Side-chain swaps in a nanobody against a Flavobacteriales anti-sigma factor antagonist

The target, an anti-sigma factor antagonist from Flavobacteriales: MNLKFSTIIEGDCSIVMLSGKILSDGDIEGLSNHIDQLTNWKVIFDLSQLSHINSSGISVFVKTMTKCRINHGDLMITNPNKMISQLFEITKMNEVFTIQNSNEAALNQFK

The starting nanobody: EVQLVESGGGLVQAGGSLRLSCVASGIDISDDLSAWYRQPPGNERDWVATILEGLPMYADSVKGRFTVSRDNAKNTLYLQMNSLEPEDTATYYCWDLDEDIWGQGTLVTVSS

Computed backbone of the complex, before any changes:
Amino acid sequence: MNLKFSTIIEGDCSIVMLSGKILSDGDIEGLSNHIDQLTNWKVIFDLSQLSHINSSGISVFVKTMTKCRINHGDLMITNPNKMISQLFEITKMNEVFTIQNSNEAALNQFK
Amino acid sequence: EVQLVESGGGLVQAGGSLRLSCVASGIDISDDLSAWYRQPPGNERDWVATILEGLPMYADSVKGRFTVSRDNAKNTLYLQMNSLEPEDTATYYCWDLDEDIWGQGTLVTVSS
Repeated sequence: MNLKFSTIIEGDCSIVMLSGKILSDGDIEGLSNHIDQLTNWKVIFDLSQLSHINSSGISVFVKTMTKCRINHGDLMITNPNKMISQLFEITKMNEVFTIQNSNEAALNQFK
Repeated sequence: EVQLVESGGGLVQAGGSLRLSCVASGIDISDDLSAWYRQPPGNERDWVATILEGLPMYADSVKGRFTVSRDNAKNTLYLQMNSLEPEDTATYYCWDLDEDIWGQGTLVTVSS
């Protein structure tokens, strides 16, 4: 298991901090199950400790975003490193996701 | 060996159609983020379309004319190109995110 995550509640928002790497389907399964248990639909994925993401990881992010929007919330992405930012640009996921430079900026936008 | 091989390019009149194929071997691309790019003569490689688990995205210049799809049983990515214009002339490449590999390309020439 190359991915670890933890969640902090700030008001009506869930901040899910991701650390490590998403290299295989096995890495993302725990996060997917955790997301299914969420009751706050304003969600921040904090990528400040995430070094790598693959197709499965991006798929889970898209599915999470969709689920949040269906429940009248949203998903915001924060703090992608340069490699992940460039990956979002070449794949055009930077046009799909709302990406912010900090958790504070994301929290303010939810307000 | 992991490789992507494009085919289906050729010469076509403006307004015509072509279907490009990208066959993956040595790796299963069925759940991968895959994309089509094109390189017009003398220009940089431009993004055309992306597919992730059946969710397609398209460049503005090809929306409504091009369709990206995947046949998991054949491990093959497709690009259906309709209403072709001379500006669509390019070498078309497929790309897979997880392996970070490109095909060799297939040339599409659209004459007026």

The site is mostly helical. Target I58, L87, I90, T91, M93 and V96 offer nonpolar surface, with polar S55 and S59 and positive K63 and K92 alongside. The binder meets it with all three CDR loops, plus framework Y37 and W47. Numbering runs sequentially along each chain, without an antibody scheme.

Every structure and binding outcome here is computed, not measured. Each candidate is built from and compared with the parent, the best design so far. Swaps always name binder residues.

1. Variant M57K has lower predicted affinity than the parent. In CDR2, methionine rests against target K92, M93 and V96. Lysine gives this up, hydrogen bonds to the backbone of target I90, and the pose changes. Its charge sits near target K92, so repulsion may compound the lost packing. The parent stays.

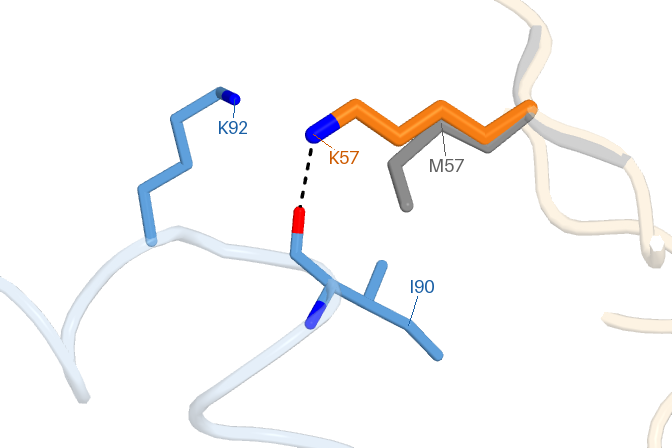
M57K near target I90 and K92, with the old binder laid onto the new pose, the old side chain gray, the new one orange and target residues blue. Only one of the repeated predictions is pictured each time, with dashes for its possible hydrogen bonds; a bond that most other predictions lack is treated as absent in the text.

2. Carrying D31G, L55F, M57R and D100Q, the binder is predicted to attach more firmly. Binder R57 keeps the packing on target V96, hydrogen bonds to the backbone of target K92 and forms a salt bridge with target E95. Arginine's reach may let it find a partner that lysine misses. Binder G31 still only grazes target S55, F55 loses leucine's faint touch on target V62, and Q100 newly brushes target H52 and L87. No swap can be credited alone, and all four enter the new parent.

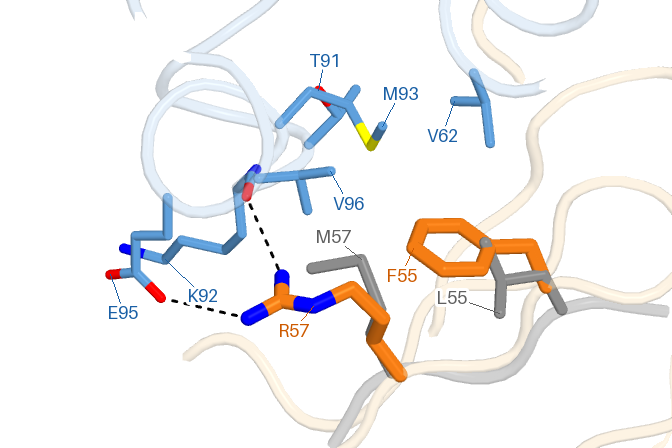
M57R and L55F with target V62, K92, M93, E95 and V96.

3. With L52V, predicted binding comes out weaker. In CDR2, leucine spans target I58 and S59, while the shorter valine reaches only S59. Binder R57 also loses its backbone hydrogen bond to target K92. The lost nonpolar contact is a likely cause, and leucine stays.

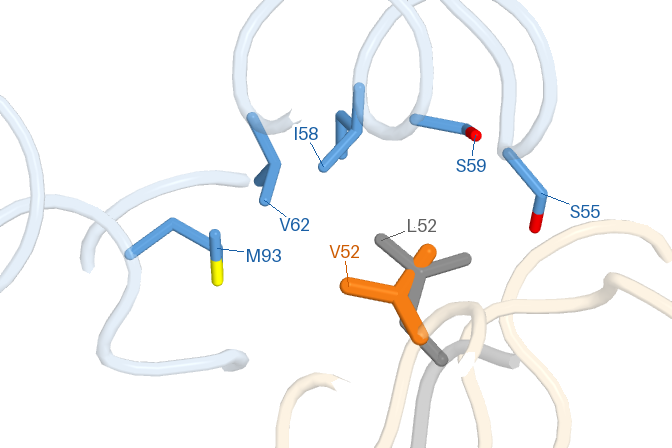
L52V beside target I58 and S59.

4. Variant G31E, L33A, R57G, D98P has far lower predicted affinity. No reliable pose emerges, so we can reason only from the parent. There, binder L33 lies against target I58, T91 and M93, R57 pairs with target E95, and D98 hydrogen bonds to target S55. The replacements lack the size or polar groups for these jobs, but the blame cannot be divided.

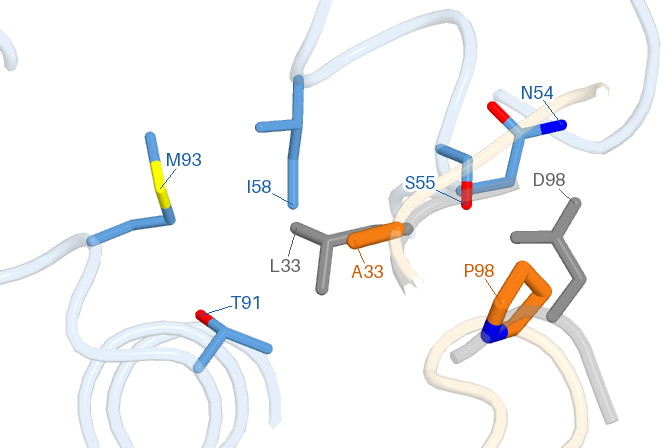
L33A and D98P laid onto the parent's pose, near target S55, I58, T91 and M93.

5. Carrying F55Y, R57I, L97F and D98Y, the binder is expected to attach far less firmly. Its placement is uncertain. Isoleucine cannot reproduce the salt bridge of binder R57, and two rings may crowd CDR3 where it meets target S55 and L87. The parent is unchanged.

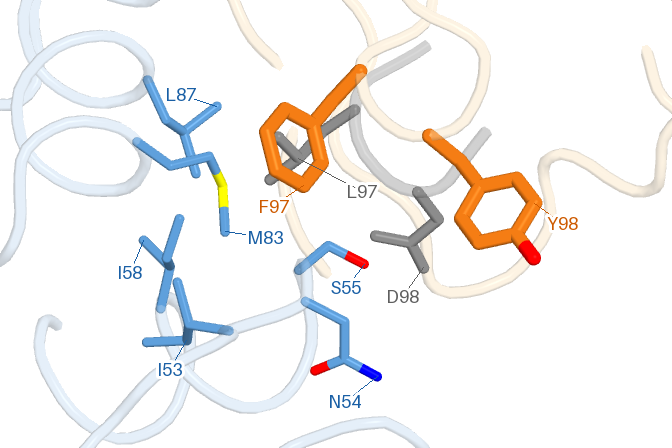
L97F and D98Y near target N54, S55 and L87.

6. With D32H, modelled binding comes out stronger. Both residues only skim target S55 from CDR1, and binder L97 loses its packing on target L87, so the contacts do not explain the gain. This candidate becomes the parent.

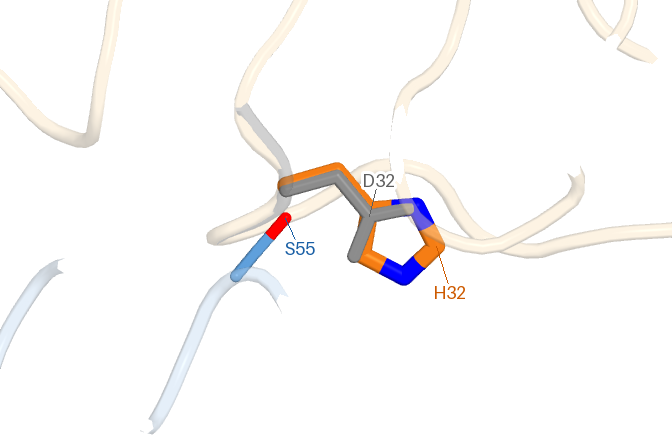
D32H beside target S55.

7. Variant H32S, L33H, R57Y, D98M has far lower predicted affinity. There is no dependable pose to inspect. Histidine brings polarity to the nonpolar contact at binder 33, tyrosine removes the charge facing target E95, and methionine drops the carboxylate at target S55. Any could contribute, and none is kept.

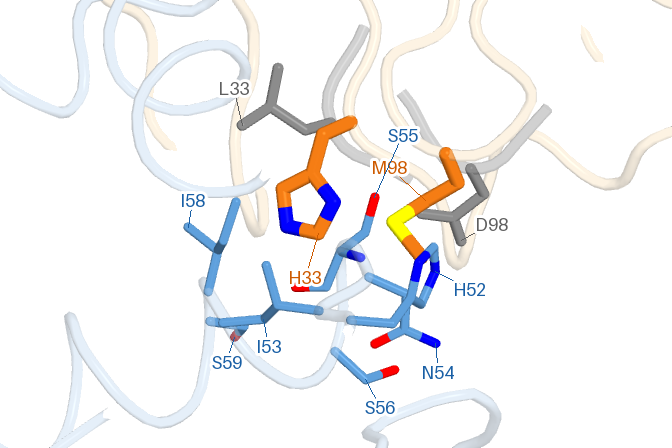
L33H and D98M laid onto the parent's pose, near target N54, S55 and I58.

8. Carrying L52F, E53D, W95T and D98F, the binder is predicted to attach far less firmly. The complex cannot be placed with confidence. Threonine probably covers much less of target I90 and T91 than tryptophan does, and aspartate shortens the reach toward target K63. Rings also replace the binder's contacts with target I58 and S55. The parent stands.

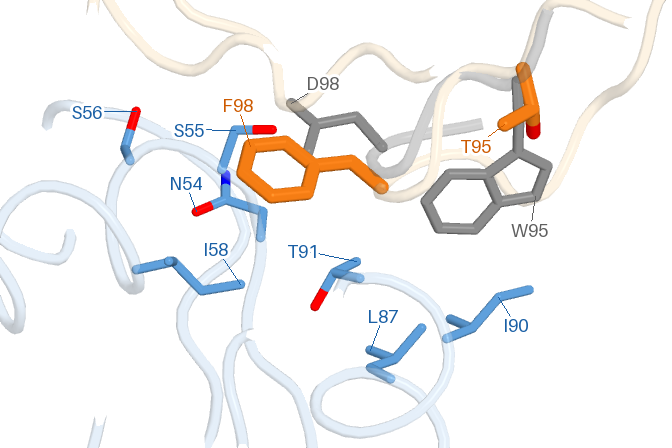
D98F and W95T laid onto the parent's pose, near target S55, I90 and T91.

9. With E53L, predicted binding is about equal to the parent's. In CDR2, glutamate hydrogen bonds to target S59 and pairs with target K63. Leucine instead packs against the same residues, while binder L52 slips off target S59. Packing apparently compensates for the polar bonds, but without a gain, glutamate stays.

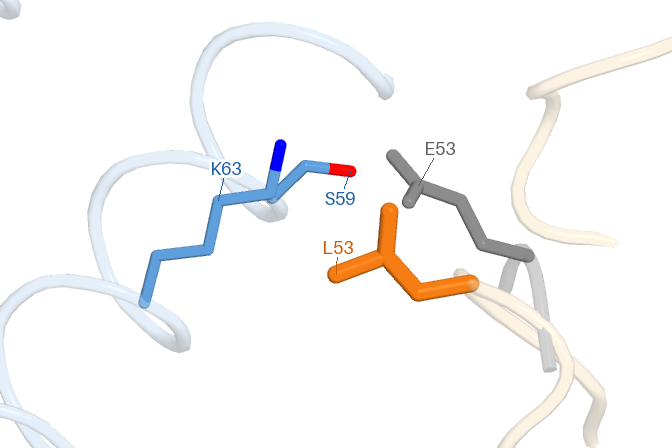
E53L with target S59 and K63.

10. Variant L97R has far lower predicted affinity. In this parent, the CDR3 leucine rests on target N54. Arginine yields no trustworthy pose, perhaps because a long, charged side chain fits poorly so near the nonpolar surface around target L87. Leucine is retained.

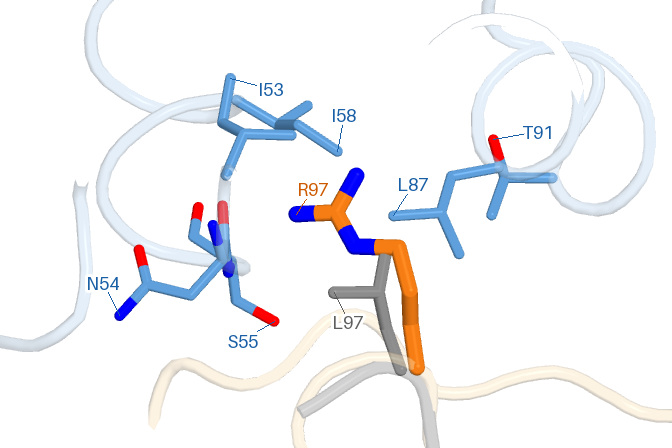
L97R laid onto the parent's pose, near target N54, I58 and L87.

11. Carrying S30A, the binder is expected to attach about as firmly. Neither residue makes lasting contact with the target, which fits the CDR1 hydroxyl being dispensable. The swap is not adopted.

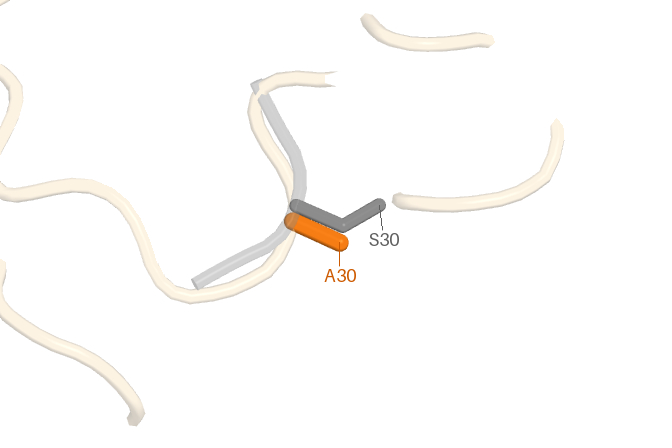
S30A, with no target residue close enough to draw.

12. With D98N, computed binding comes out weaker. In CDR3, aspartate hydrogen bonds to the backbone and side chain of target S55 and packs against it. Asparagine keeps the bonding but loses the packing. A charged carboxylate usually accepts hydrogen bonds more strongly than an amide, which may also matter. Aspartate stays.

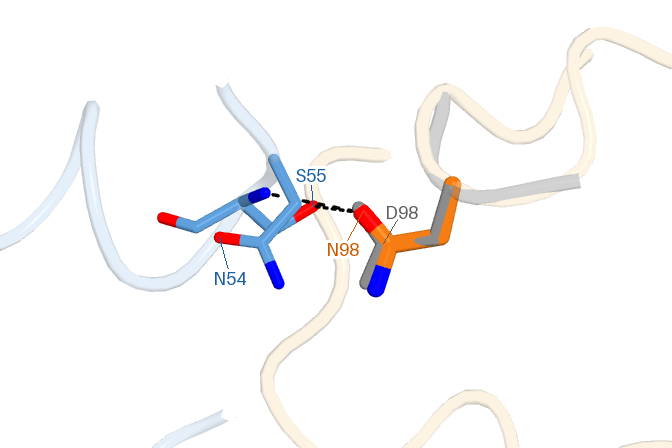
D98N with target N54 and S55.

13. Variant L52Y has far lower predicted affinity. Leucine's fit against target I58 and S59 gives way to an unresolved pose. Taken with L52V, this suggests a snug space, where valine is too short and tyrosine too bulky or polar. The parent is kept.

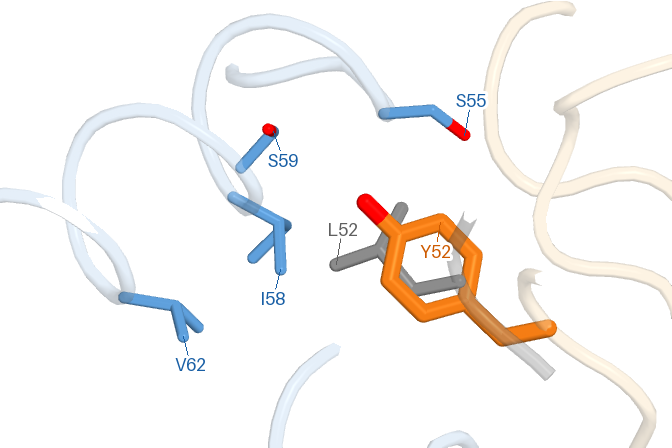
L52Y near target I58, S59 and V62.

14. Carrying Q100R, the binder is predicted to attach with about equal firmness. Arginine preserves this CDR3 position's packing on target L87 and adds a hydrogen bond to the backbone of target I53. Binder L97 also regains target L87. Extra contacts need not bring a gain, possibly because ordering a flexible side chain has a cost. Glutamine stays.

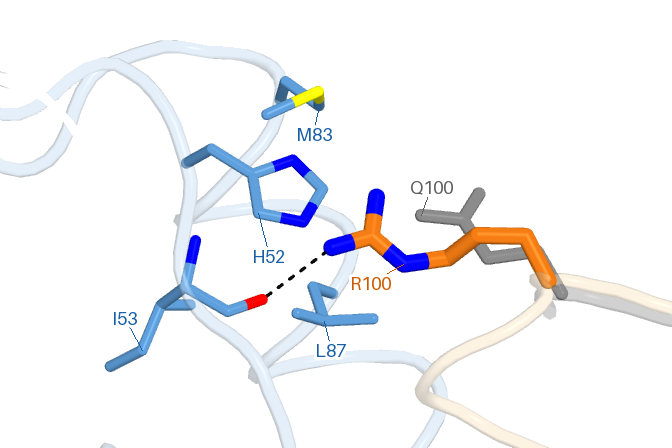
Q100R with target H52, I53 and L87.

15. With L33N, F55M, L97F and D98T, predicted binding comes out far weaker. No convincing pose is found. The swaps alter the parent's packing on target I58, V62 and N54 and remove the carboxylate at target S55. Every multiple swap involving binder D98 has fared this way, though its companions prevent blaming that position alone. The parent remains.

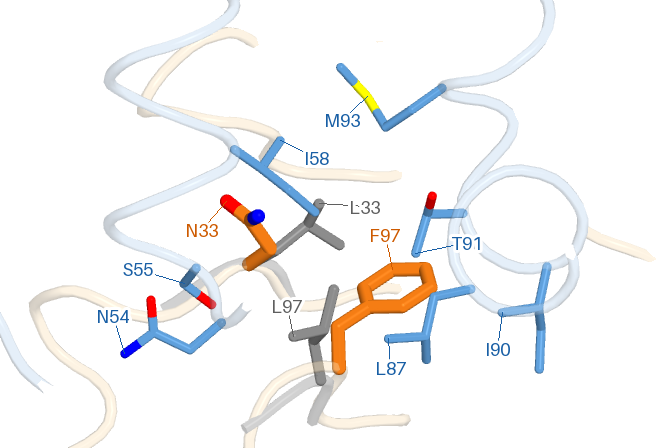
L97F and L33N laid onto the parent's pose, near target N54, I58, L87 and T91.

16. Variant P56I has higher predicted affinity. Neither residue holds a contact with the target, but neighboring binder F55 gains packing on target M93. Removing proline's backbone constraint may let CDR2 settle the ring there. This is the new parent.

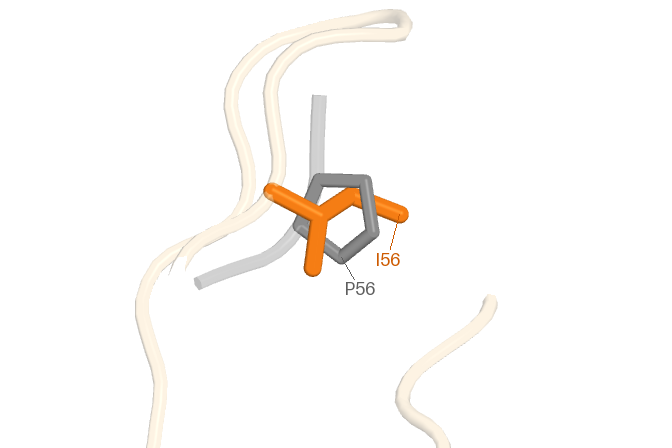
P56I, with no target residue close enough to draw.

17. Carrying S34H, the binder is expected to attach more firmly. This CDR1 position has no stable target contact before or after, so direct contacts offer no explanation. An effect on the neighboring binder L33 is conceivable. The swap is kept.

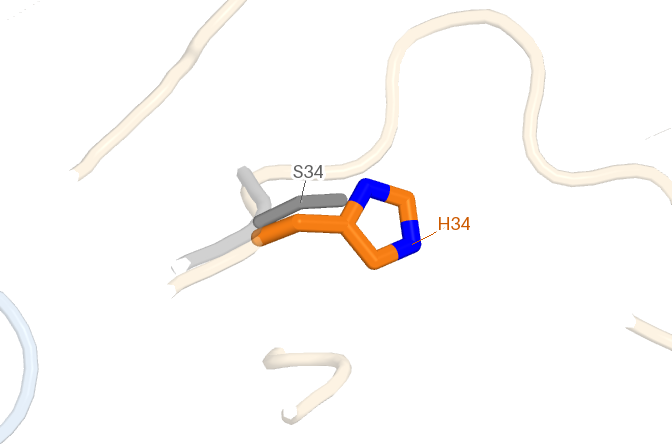
S34H, with no target residue close enough to draw.

The best design combines D31G, D32H, S34H, L55F, P56I, M57R and D100Q. It is predicted to bind far better than the start, with a confidently modelled interface.

Its sequence: EVQLVESGGGLVQAGGSLRLSCVASGIDISGHLHAWYRQPPGNERDWVATILEGFIRYADSVKGRFTVSRDNAKNTLYLQMNSLEPEDTATYYCWDLDEQIWGQGTLVTVSS

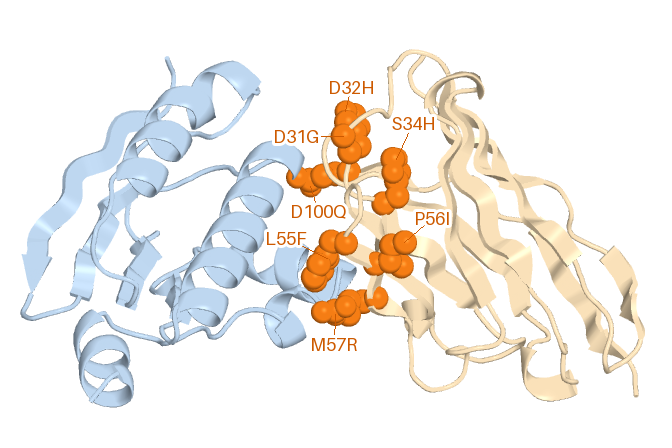
The final complex, with the target pale blue, the binder pale orange and side chains that differ from the start as orange spheres.

The predictions favor a binder that covers this target's nonpolar surface with well-fitted side chains. Binder L33 and L52 share target I58, W95 covers target L87, I90 and T91, and F55 lies on target V62, M93 and V96. Binder Y37 and T50 hydrogen bond to the backbone of target I90 and T91, respectively, and W47 rests on target K92, though these three are untested.

The clearest preferences are leucine at binder 52 and 97 and aspartate at 98, facing target S55. Binder 53 accepts glutamate or leucine, and 100 accepts glutamine or arginine. Arginine at 57 arrives in a favorable group, but finally only packs on target V96, so its salt bridge appears optional. Histidines at 32 and 34 and isoleucine at 56 are favored despite little or no direct contact. The predictions argue against valine or tyrosine at binder 52, arginine at 97, lysine at 57 near target K92, giving up the carboxylate at 98, and replacing several core contacts at once.